Replacements in a minibinder against a Leptospira helix-turn-helix protein

The target is a DNA-binding helix-turn-helix protein from Leptospira.

Target sequence: MQKPILNPEIQEIIEQTNPKLEMEVFESNEYAVEEKNLLKEDDLKRAEDRIKGFIQEKLYADDSIRLIDLSAYLGISLHQASFYLNNYKNIGFSDFINQNRINDAIRLLVEKRNMNLLDIAFECGFNSYTSFHRACKKWTGYSPKGLRINTFLTNGSKNEHLNIPINSQKVEALSNNFKSNG

Starting minibinder: QPGESFEAFVQRRRARLRRGSRSFLLFLLSRAGGSRDGRALILRFWFRFRRAARRNLIAIFRIIYDASQ

Co-folded model of the target and the binder:
């Protein structure tokens, strides 16, 4: 990533709204034996309220979304956002983004059956078919083609043959089981 | 480029898909005066705009690509 040259006024605003100060404090705390809760009650309430809007507005579908963007949206520091995801959502940032993108992909596979798979990947915020394929397999256990076939069979033959997950919570549970059981 | 996949076509033009400078986003955020609600609103509209722009560019690339095949 190439860093832009910023004028002093913009640099000062970045520092005021930038979690650098919180990051420096967090880094100095790496020697603490007990993990401190980085989120006070007000920050947690704001994060819980605003994360719903982040998902509803599909901000995860921007192809260059970063943790610092999420943290600014939640109204908390970068390190607080990481802490929030890991401790309250039990997920890392990349996985949080890709899980939501795959949830949308599953919806599109059902709702837009004529939309080709690469276009679905782009619509969900993936920059390549390869990254879409990897995330799709991680969260559903299927390639995008396999998932399309299974969502078609499941919707057309409900209660007959296939027991594959087609919702985000079920998909997440299966992926977590694969991770924990190897 | 004859025989080139659409994905390869898009990748060669990837810089155009990444329009929108973080410098300009940071300028817009500075106009919120430190308001957390204002910054969240600006981020919502900024990323909504970027998503629409990307969608439009991919659609245009599809038209151009199909004409080149």
């Amino acid at each position: 990533m190439q860093k832009p040259i910023l004028n002093p006024e913009i640099q000062e605003i970045i520092e005021q709204t930038n979690p650098k100060l919180e990051m420096e404090v967090f880094e100095s705390n790496e020697y603490a034996v007990e993990e401190k809760n980085l989120l006070k009650e007000d920050d947690l309430k704001r994060a819980e309220d605003r994360i719903k809007g982040f998902i509803q507005e599909k901000l995860y579908a921007d192809d260059s979304i970063r943790l610092i963007d999420l943290s600014a949206y939640l109204g908390i520091s970068l390190h607080q956002a990481s802490f929030y995801l890991n401790n309250y959502k039990n997920i890392g940032f990349s996985d949080f983004i890709n899980q939501n993108r795959i949830n949308d992909a599953i919806r599109l596979l059902v709702e837009k059956r004529n939309m080709n798979l690469l276009d679905i990947a782009f619509e969900c915020g993936f920059n390549s078919y390869t990254s879409f394929h990897r995330a799709c397999k991680k969260w559903t256990g299927y390639s995008p083609k396999g998932l399309r076939i299974n969502t078609f069979l499941t919707n057309g033959s409900k209660n007959e043959h296939l027991n594959i997950p087609i919702n985000s919570q079920k998909v997440e549970a299966l992926s977590n089981n694969f991770k924990s059981n190897g | 480029q004859p025989g080139e996949s659409f994905e390869a076509f898009v990748q060669r033009r990837r810089a155009r898909l990444r329009r929108g400078s973080r410098s300009f986003l940071l300028f817009l955020l500075s106009r919120a005066g430190g308001s957390r609600d204002g910054r969240a609103l600006i981020l919502r509209f900024w990323f909504r705009f970027r998503r629409a722009a990307r969608r439009n560019l991919i659609a245009i690339f599809r038209i151009i690509y199909d004409a080149s095949q």

Every structure and every effect on binding described here is computed, not measured.

Q: What happens when the starting binder receives F24L in helix 1 and R50Y in helix 2?

A: The mutant is a much poorer predicted binder, with no reliable placement on the target. Binder Phe24 has no lasting contact, whereas binder Arg50 forms salt bridges with target Asp62 and Asp63 and a hydrogen bond to Ser64. Removing a positive charge from this acidic loop is the likelier cause.

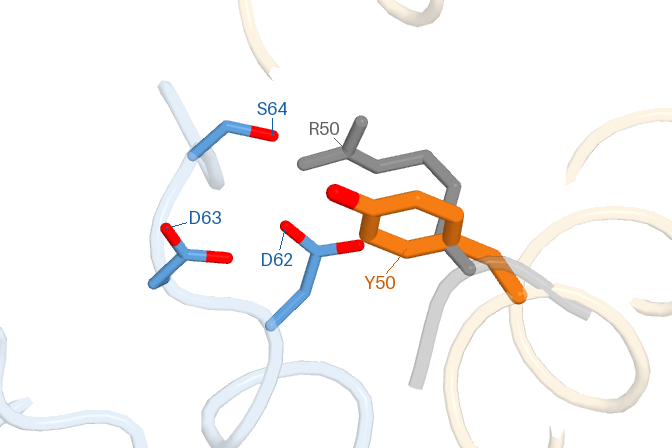
R50Y near target Asp62, Asp63 and Ser64, with the old side chain gray, the new one orange and target residues blue. Each close-up shows one of several predicted models, with close polar atoms joined by dashes; the discussion ignores those that don't recur across predictions.

Q: How does the starting design respond to Q11L in helix 1 and R44K in helix 2?

A: Predicted binding is essentially unchanged, and neither replacement is kept. Leucine cannot make binder Gln11's hydrogen bond to the target Asn127 backbone, while Lys44 rests against target Glu57 as arginine does, preserving the charge.

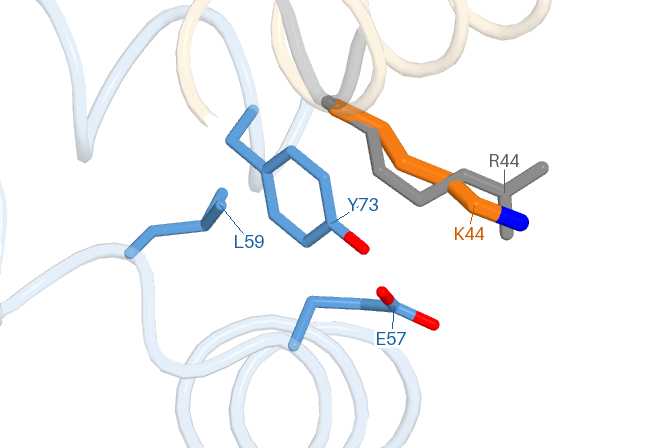
R44K with target Glu57, Leu59 and Tyr73.

Q: What do G20A, F24L and R31E in helix 1 do together with R48H in helix 2?

A: They are predicted to improve binding, and all are carried forward in the best design so far. His48 trades arginine's salt bridge with target Glu57 for a hydrogen bond and lays its ring against Leu59. Binder Arg44 now supplies that salt bridge, and binder Phe47 also reaches target Leu59. The other replacements make no steady contact, though alanine may stabilize the helix. None can be credited alone.

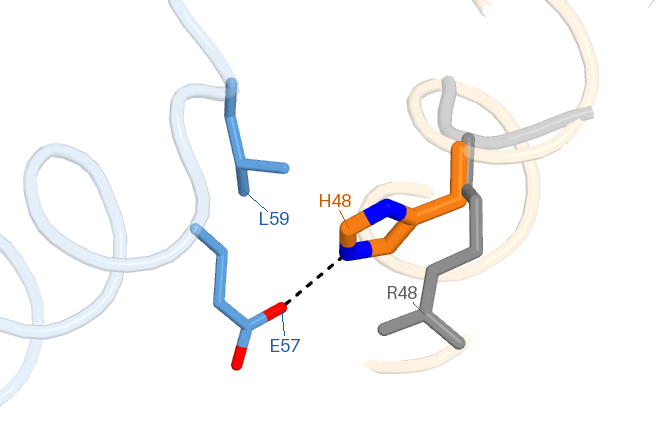
R48H with target Glu57 and Leu59.

Q: How does the best design so far fare with R22Y in helix 1 and R39N in helix 2?

A: It is about as good a predicted binder, so neither is adopted. Tyr22 keeps arginine's hydrogen bond to the target Ser64 backbone. It gives up a salt bridge with target Asp69 but also ends a like-charge encounter with target Arg66, effects that may cancel. Binder position 39 stays off the interface.

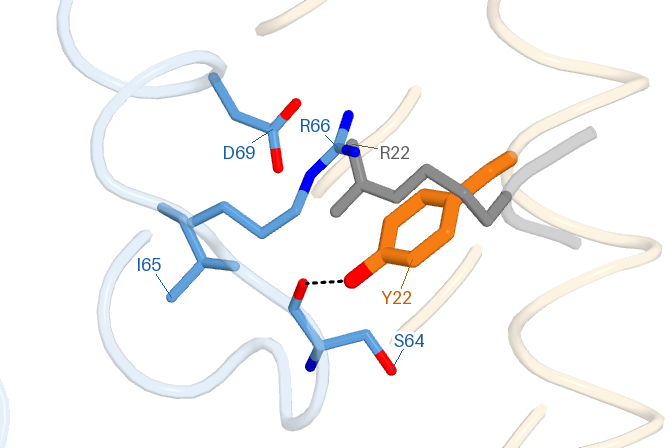
R22Y with target Ser64, Arg66 and Asp69.

Q: What follows from E7K in helix 1 with A40S, H48R and R54A in helix 2?

A: This set is predicted to impair binding severely. Lys7 still touches target Leu118 but loses glutamate's hydrogen bond to the Tyr129 backbone. Ala54 cannot replace arginine's hydrogen bonds to the backbone of target Ala61, Phe122 and Glu123. These losses plausibly outweigh Ser40's new bond to the target Tyr73 backbone and Arg48's restored salt bridge with target Glu57.

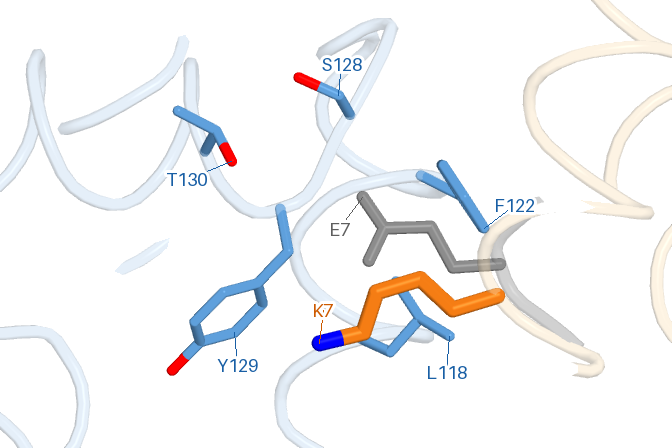
E7K with target Leu118, Ser128 and Tyr129.

Q: What is the effect of R39A and R51Y, both in helix 2?

A: A much poorer predicted binder results. Position 39 has no steady contact either way. Tyr51 lies against target Lys58 and Ala61 but lacks arginine's salt bridge with Glu123, suggesting that charge matters more here than bulk.

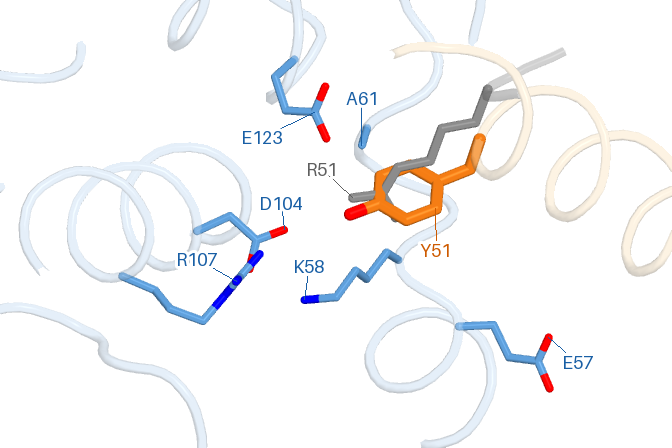
R51Y with target Lys58, Ala61 and Glu123.

Q: What about E7R in helix 1 with R36S, D37N and R54K in helix 2?

A: The mutant is a poorer predicted binder. Arg7, like lysine, misses the target Tyr129 backbone. Ser36 only grazes target Gly75, whose backbone arginine bonds to, and Asn37 reduces a salt bridge with target Arg50 to a hydrogen bond. Lys54 keeps the backbone bond to target Phe122 but not those to Ala61 and Glu123. Any of these losses could contribute.

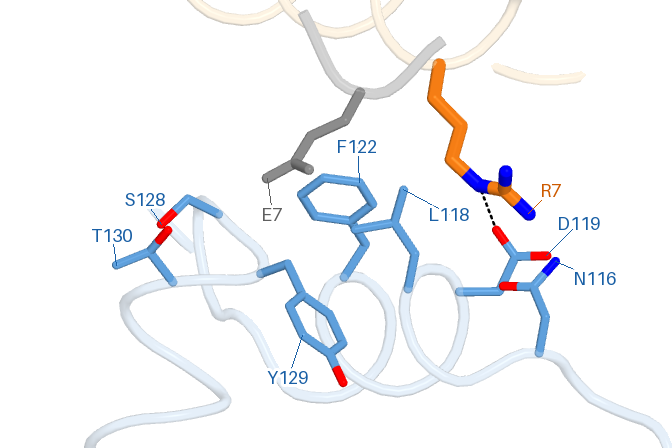
E7R with target Leu118, Ser128 and Tyr129.

Q: How do R18L in helix 1 and L43R in helix 2 affect the design?

A: They are predicted to impair binding greatly, leaving the binder's position uncertain. Leucine cannot reproduce binder Arg18's salt bridge with target Asp63 or its hydrogen bond to Asn127. Binder Leu43 nestles against target Ala72 and Tyr73, a nonpolar surface that probably suits arginine poorly.

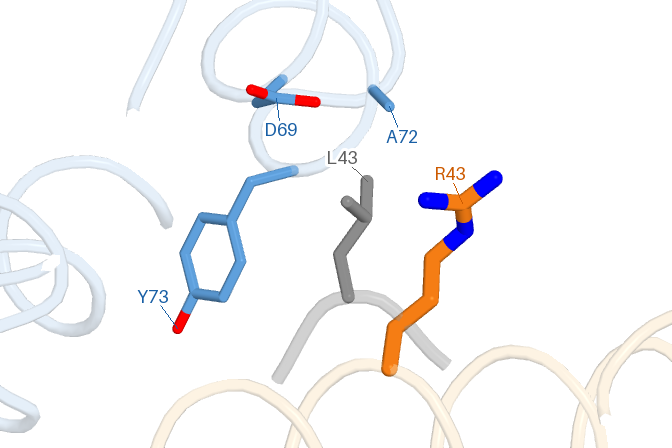
L43R with target Asp69, Ala72 and Tyr73.

Q: What happens when helix 2 takes R36Q, R39Q, F47M and R55K?

A: The mutant is a far poorer predicted binder, and no dependable complex emerges. Beforehand, binder Arg36 bonds to the target Gly75 backbone, binder Phe47 sits among target Leu59, Asp62 and Ile65, and binder Arg55 pairs with target Glu123; Arg39 has no partner. Flexible methionine may substitute badly for a flat ring, but the cause is unresolved.

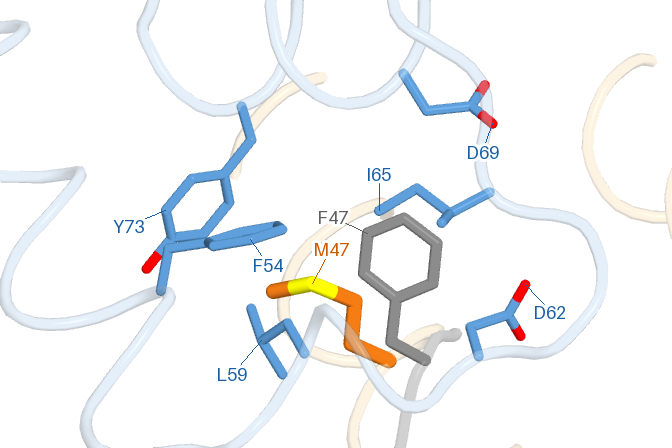
F47M near target Leu59, Asp62 and Ile65, with the mutant laid onto the earlier design's pose.

Q: What comes of R14S in helix 1 with F47H, R50Y and I58L in helix 2?

A: Together they are predicted to impair binding. Ser14 loses a salt bridge with target Asp63, and Tyr50 offers only a hydrogen bond to Asp63 where arginine pairs with both Asp62 and Asp63. His47 bonds to target Asp62 but leaves Leu59, while Leu58 keeps isoleucine's contact with target Phe122. Less positive charge at the acidic loop is a plausible explanation.

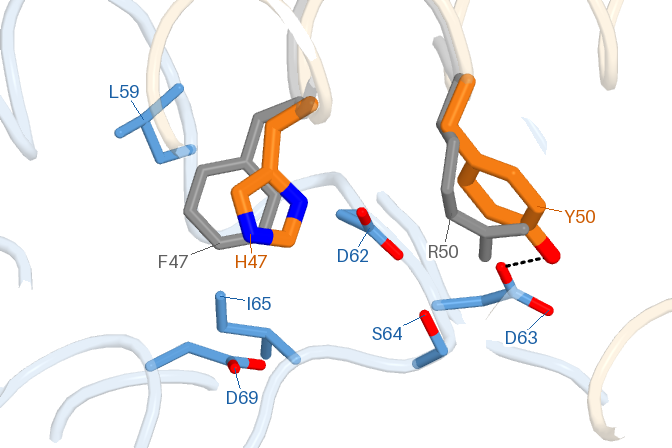
F47H and R50Y with target Leu59, Asp62, Asp63 and Ile65.

Q: How does the design respond to A40L and F47L in helix 2?

A: It becomes a much poorer predicted binder, and it shifts on the target. Leu40 touches target Tyr73 as alanine does, and Leu47 keeps target Leu59 and Ile65 but loses Asp62. Extra bulk at 40, a missing ring at 47, or both may displace the helix.

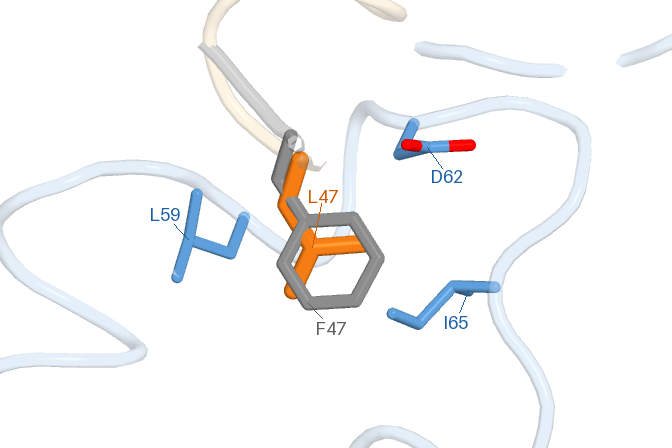
F47L with target Leu59, Asp62 and Ile65, the old binder laid onto the new pose.

Q: What do F47I and R62L in helix 2 do?

A: They are predicted to impair binding sharply. Binder position 62 has no steady contact before or after, which points toward Ile47. It touches target Leu59 and Asp62 but no longer Ile65, so hydrophobicity without phenylalanine's reach seems insufficient.

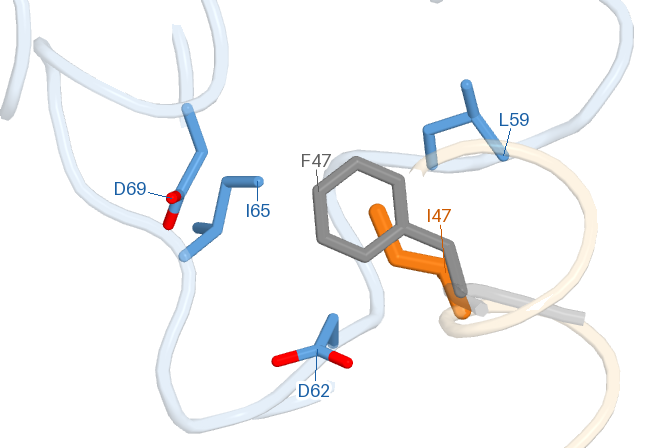
F47I with target Leu59, Asp62 and Ile65.

Q: What is the effect of R18N and R22A in helix 1?

A: The result is a poorer predicted binder. Asn18 bonds to target Ser64 but gives up arginine's links to Asp63 and Asn127, and Ala22 loses its hold on the target. Since tyrosine is tolerated at 22, any cost there may reflect lost reach more than lost charge.

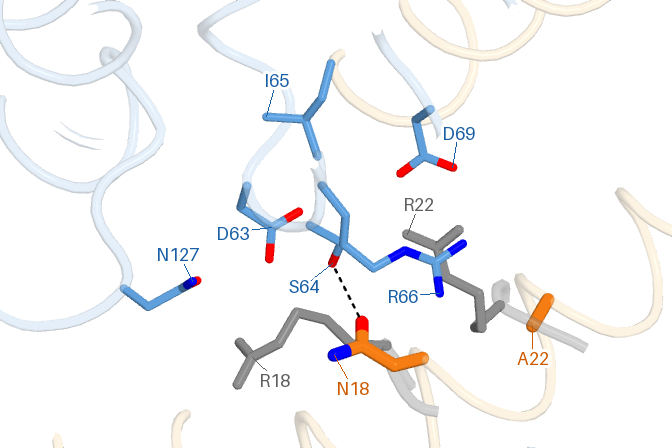
R18N and R22A with target Asp63, Ser64, Asp69 and Asn127.

Q: How does the design fare with E7D and S30E in helix 1?

A: This mutant is a better predicted binder and becomes the best design so far, carrying both replacements. Asp7 keeps the hydrogen bond to the target Tyr129 backbone and now touches Phe122, as does binder Phe6. Binder Arg54 gains a salt bridge with target Asp63 while releasing the Ala61 and Glu123 backbone. The shorter acid may seat helix 1 more snugly, although Glu30, off the interface, could also contribute.

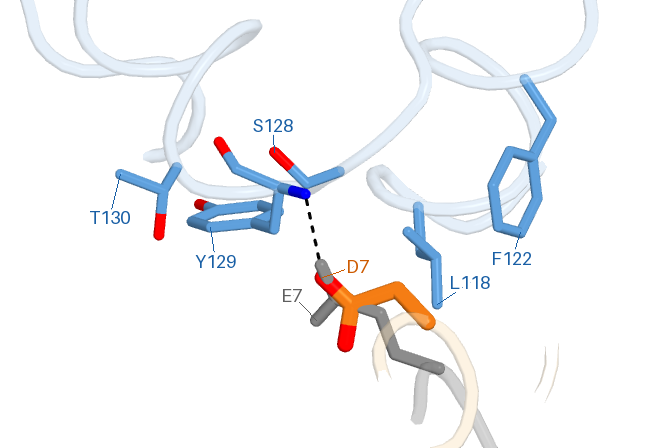
E7D with target Leu118, Phe122, Ser128 and Tyr129.

Q: What happens with L43V and F47S in helix 2?

A: The pair is predicted to impair binding heavily. Val43 keeps target Tyr73 but exchanges Ala72 for Asp69. Ser47 retains only target Leu59, abandoning Asp62, Ile65 and Asp69. Shrinking both side chains probably leaves this patch underfilled.

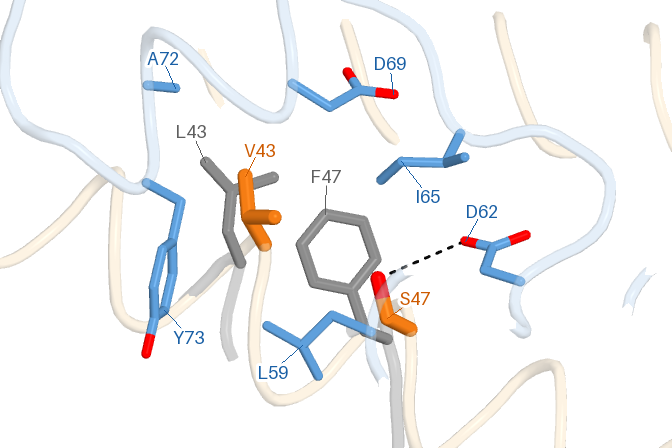
F47S and L43V with target Leu59, Ile65, Ala72 and Tyr73.

Q: What follows from R14S in helix 1 with L41A, H48K and R50Y in helix 2?

A: The mutant is a far poorer predicted binder. Ser14 loses target Asp63 and Asn127, and Lys48 makes neither of histidine's contacts with target Glu57 and Leu59. Tyr50 again forfeits the salt bridges to target Asp62 and Asp63, while position 41 has no steady contact. The polar losses probably add up.

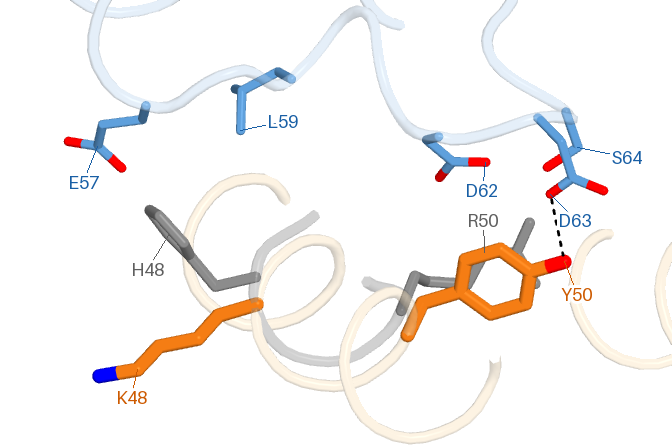
R50Y and H48K with target Glu57, Leu59, Asp62 and Asp63.

Q: What do L41A and L43V in helix 2 do together?

A: They give a poorer predicted binder. Val43 again leaves target Ala72 for Asp69, and binder Phe6 and Asp7 lose target Phe122. Valine, shorter and less helix-friendly than leucine, is the likelier cause, though Ala41 could act indirectly.

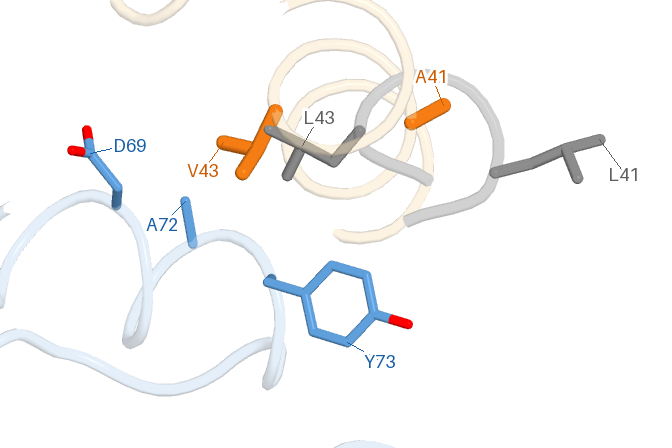
L43V and L41A, with target Asp69, Ala72 and Tyr73.

The best design overall, a better predicted binder than the start, carries E7D, G20A, F24L, S30E, R31E and R48H.

Final sequence: QPGESFDAFVQRRRARLRRASRSLLLFLLEEAGGSRDGRALILRFWFHFRRAARRNLIAIFRIIYDASQ

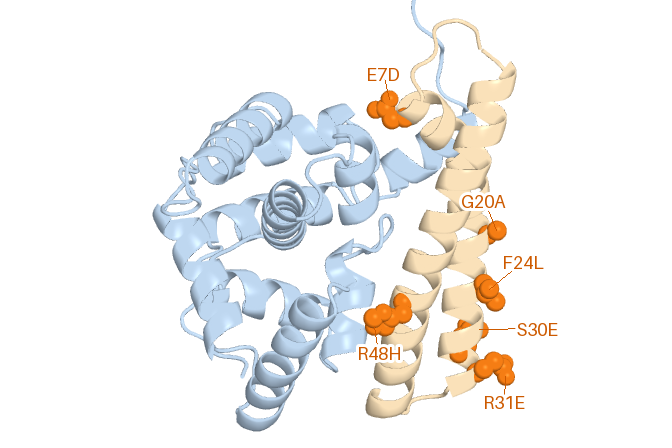
The final complex, with the target pale blue, the binder pale orange and side chains that differ from the start as orange spheres.

Since replacements come in groups, individual preferences remain inferences. The predictions favor a hydrophobic center on helix 2: Phe47 against target Leu59 and Ile65, Leu43 against target Ala72 and Tyr73, and small Ala40 beside them. Binder Phe6, Val10 and Ile58 cover target Phe122.

Around these, they favor arginines facing acidic target residues: binder positions 14, 18, 50 and 54 at the Asp62–Asp63 loop, and 51 and 55 at Glu123. Binder position 44 accepts arginine or lysine near target Glu57, and histidine suits 48 beside it. An acid, seemingly best as aspartate, suits binder position 7 at the target Tyr129 backbone, while binder Asp37 meets target Arg50.

The predictions argue against replacing binder Phe47, shortening or charging Leu43, putting a positive charge at 7, or trading Arg50 or Arg51 for tyrosine.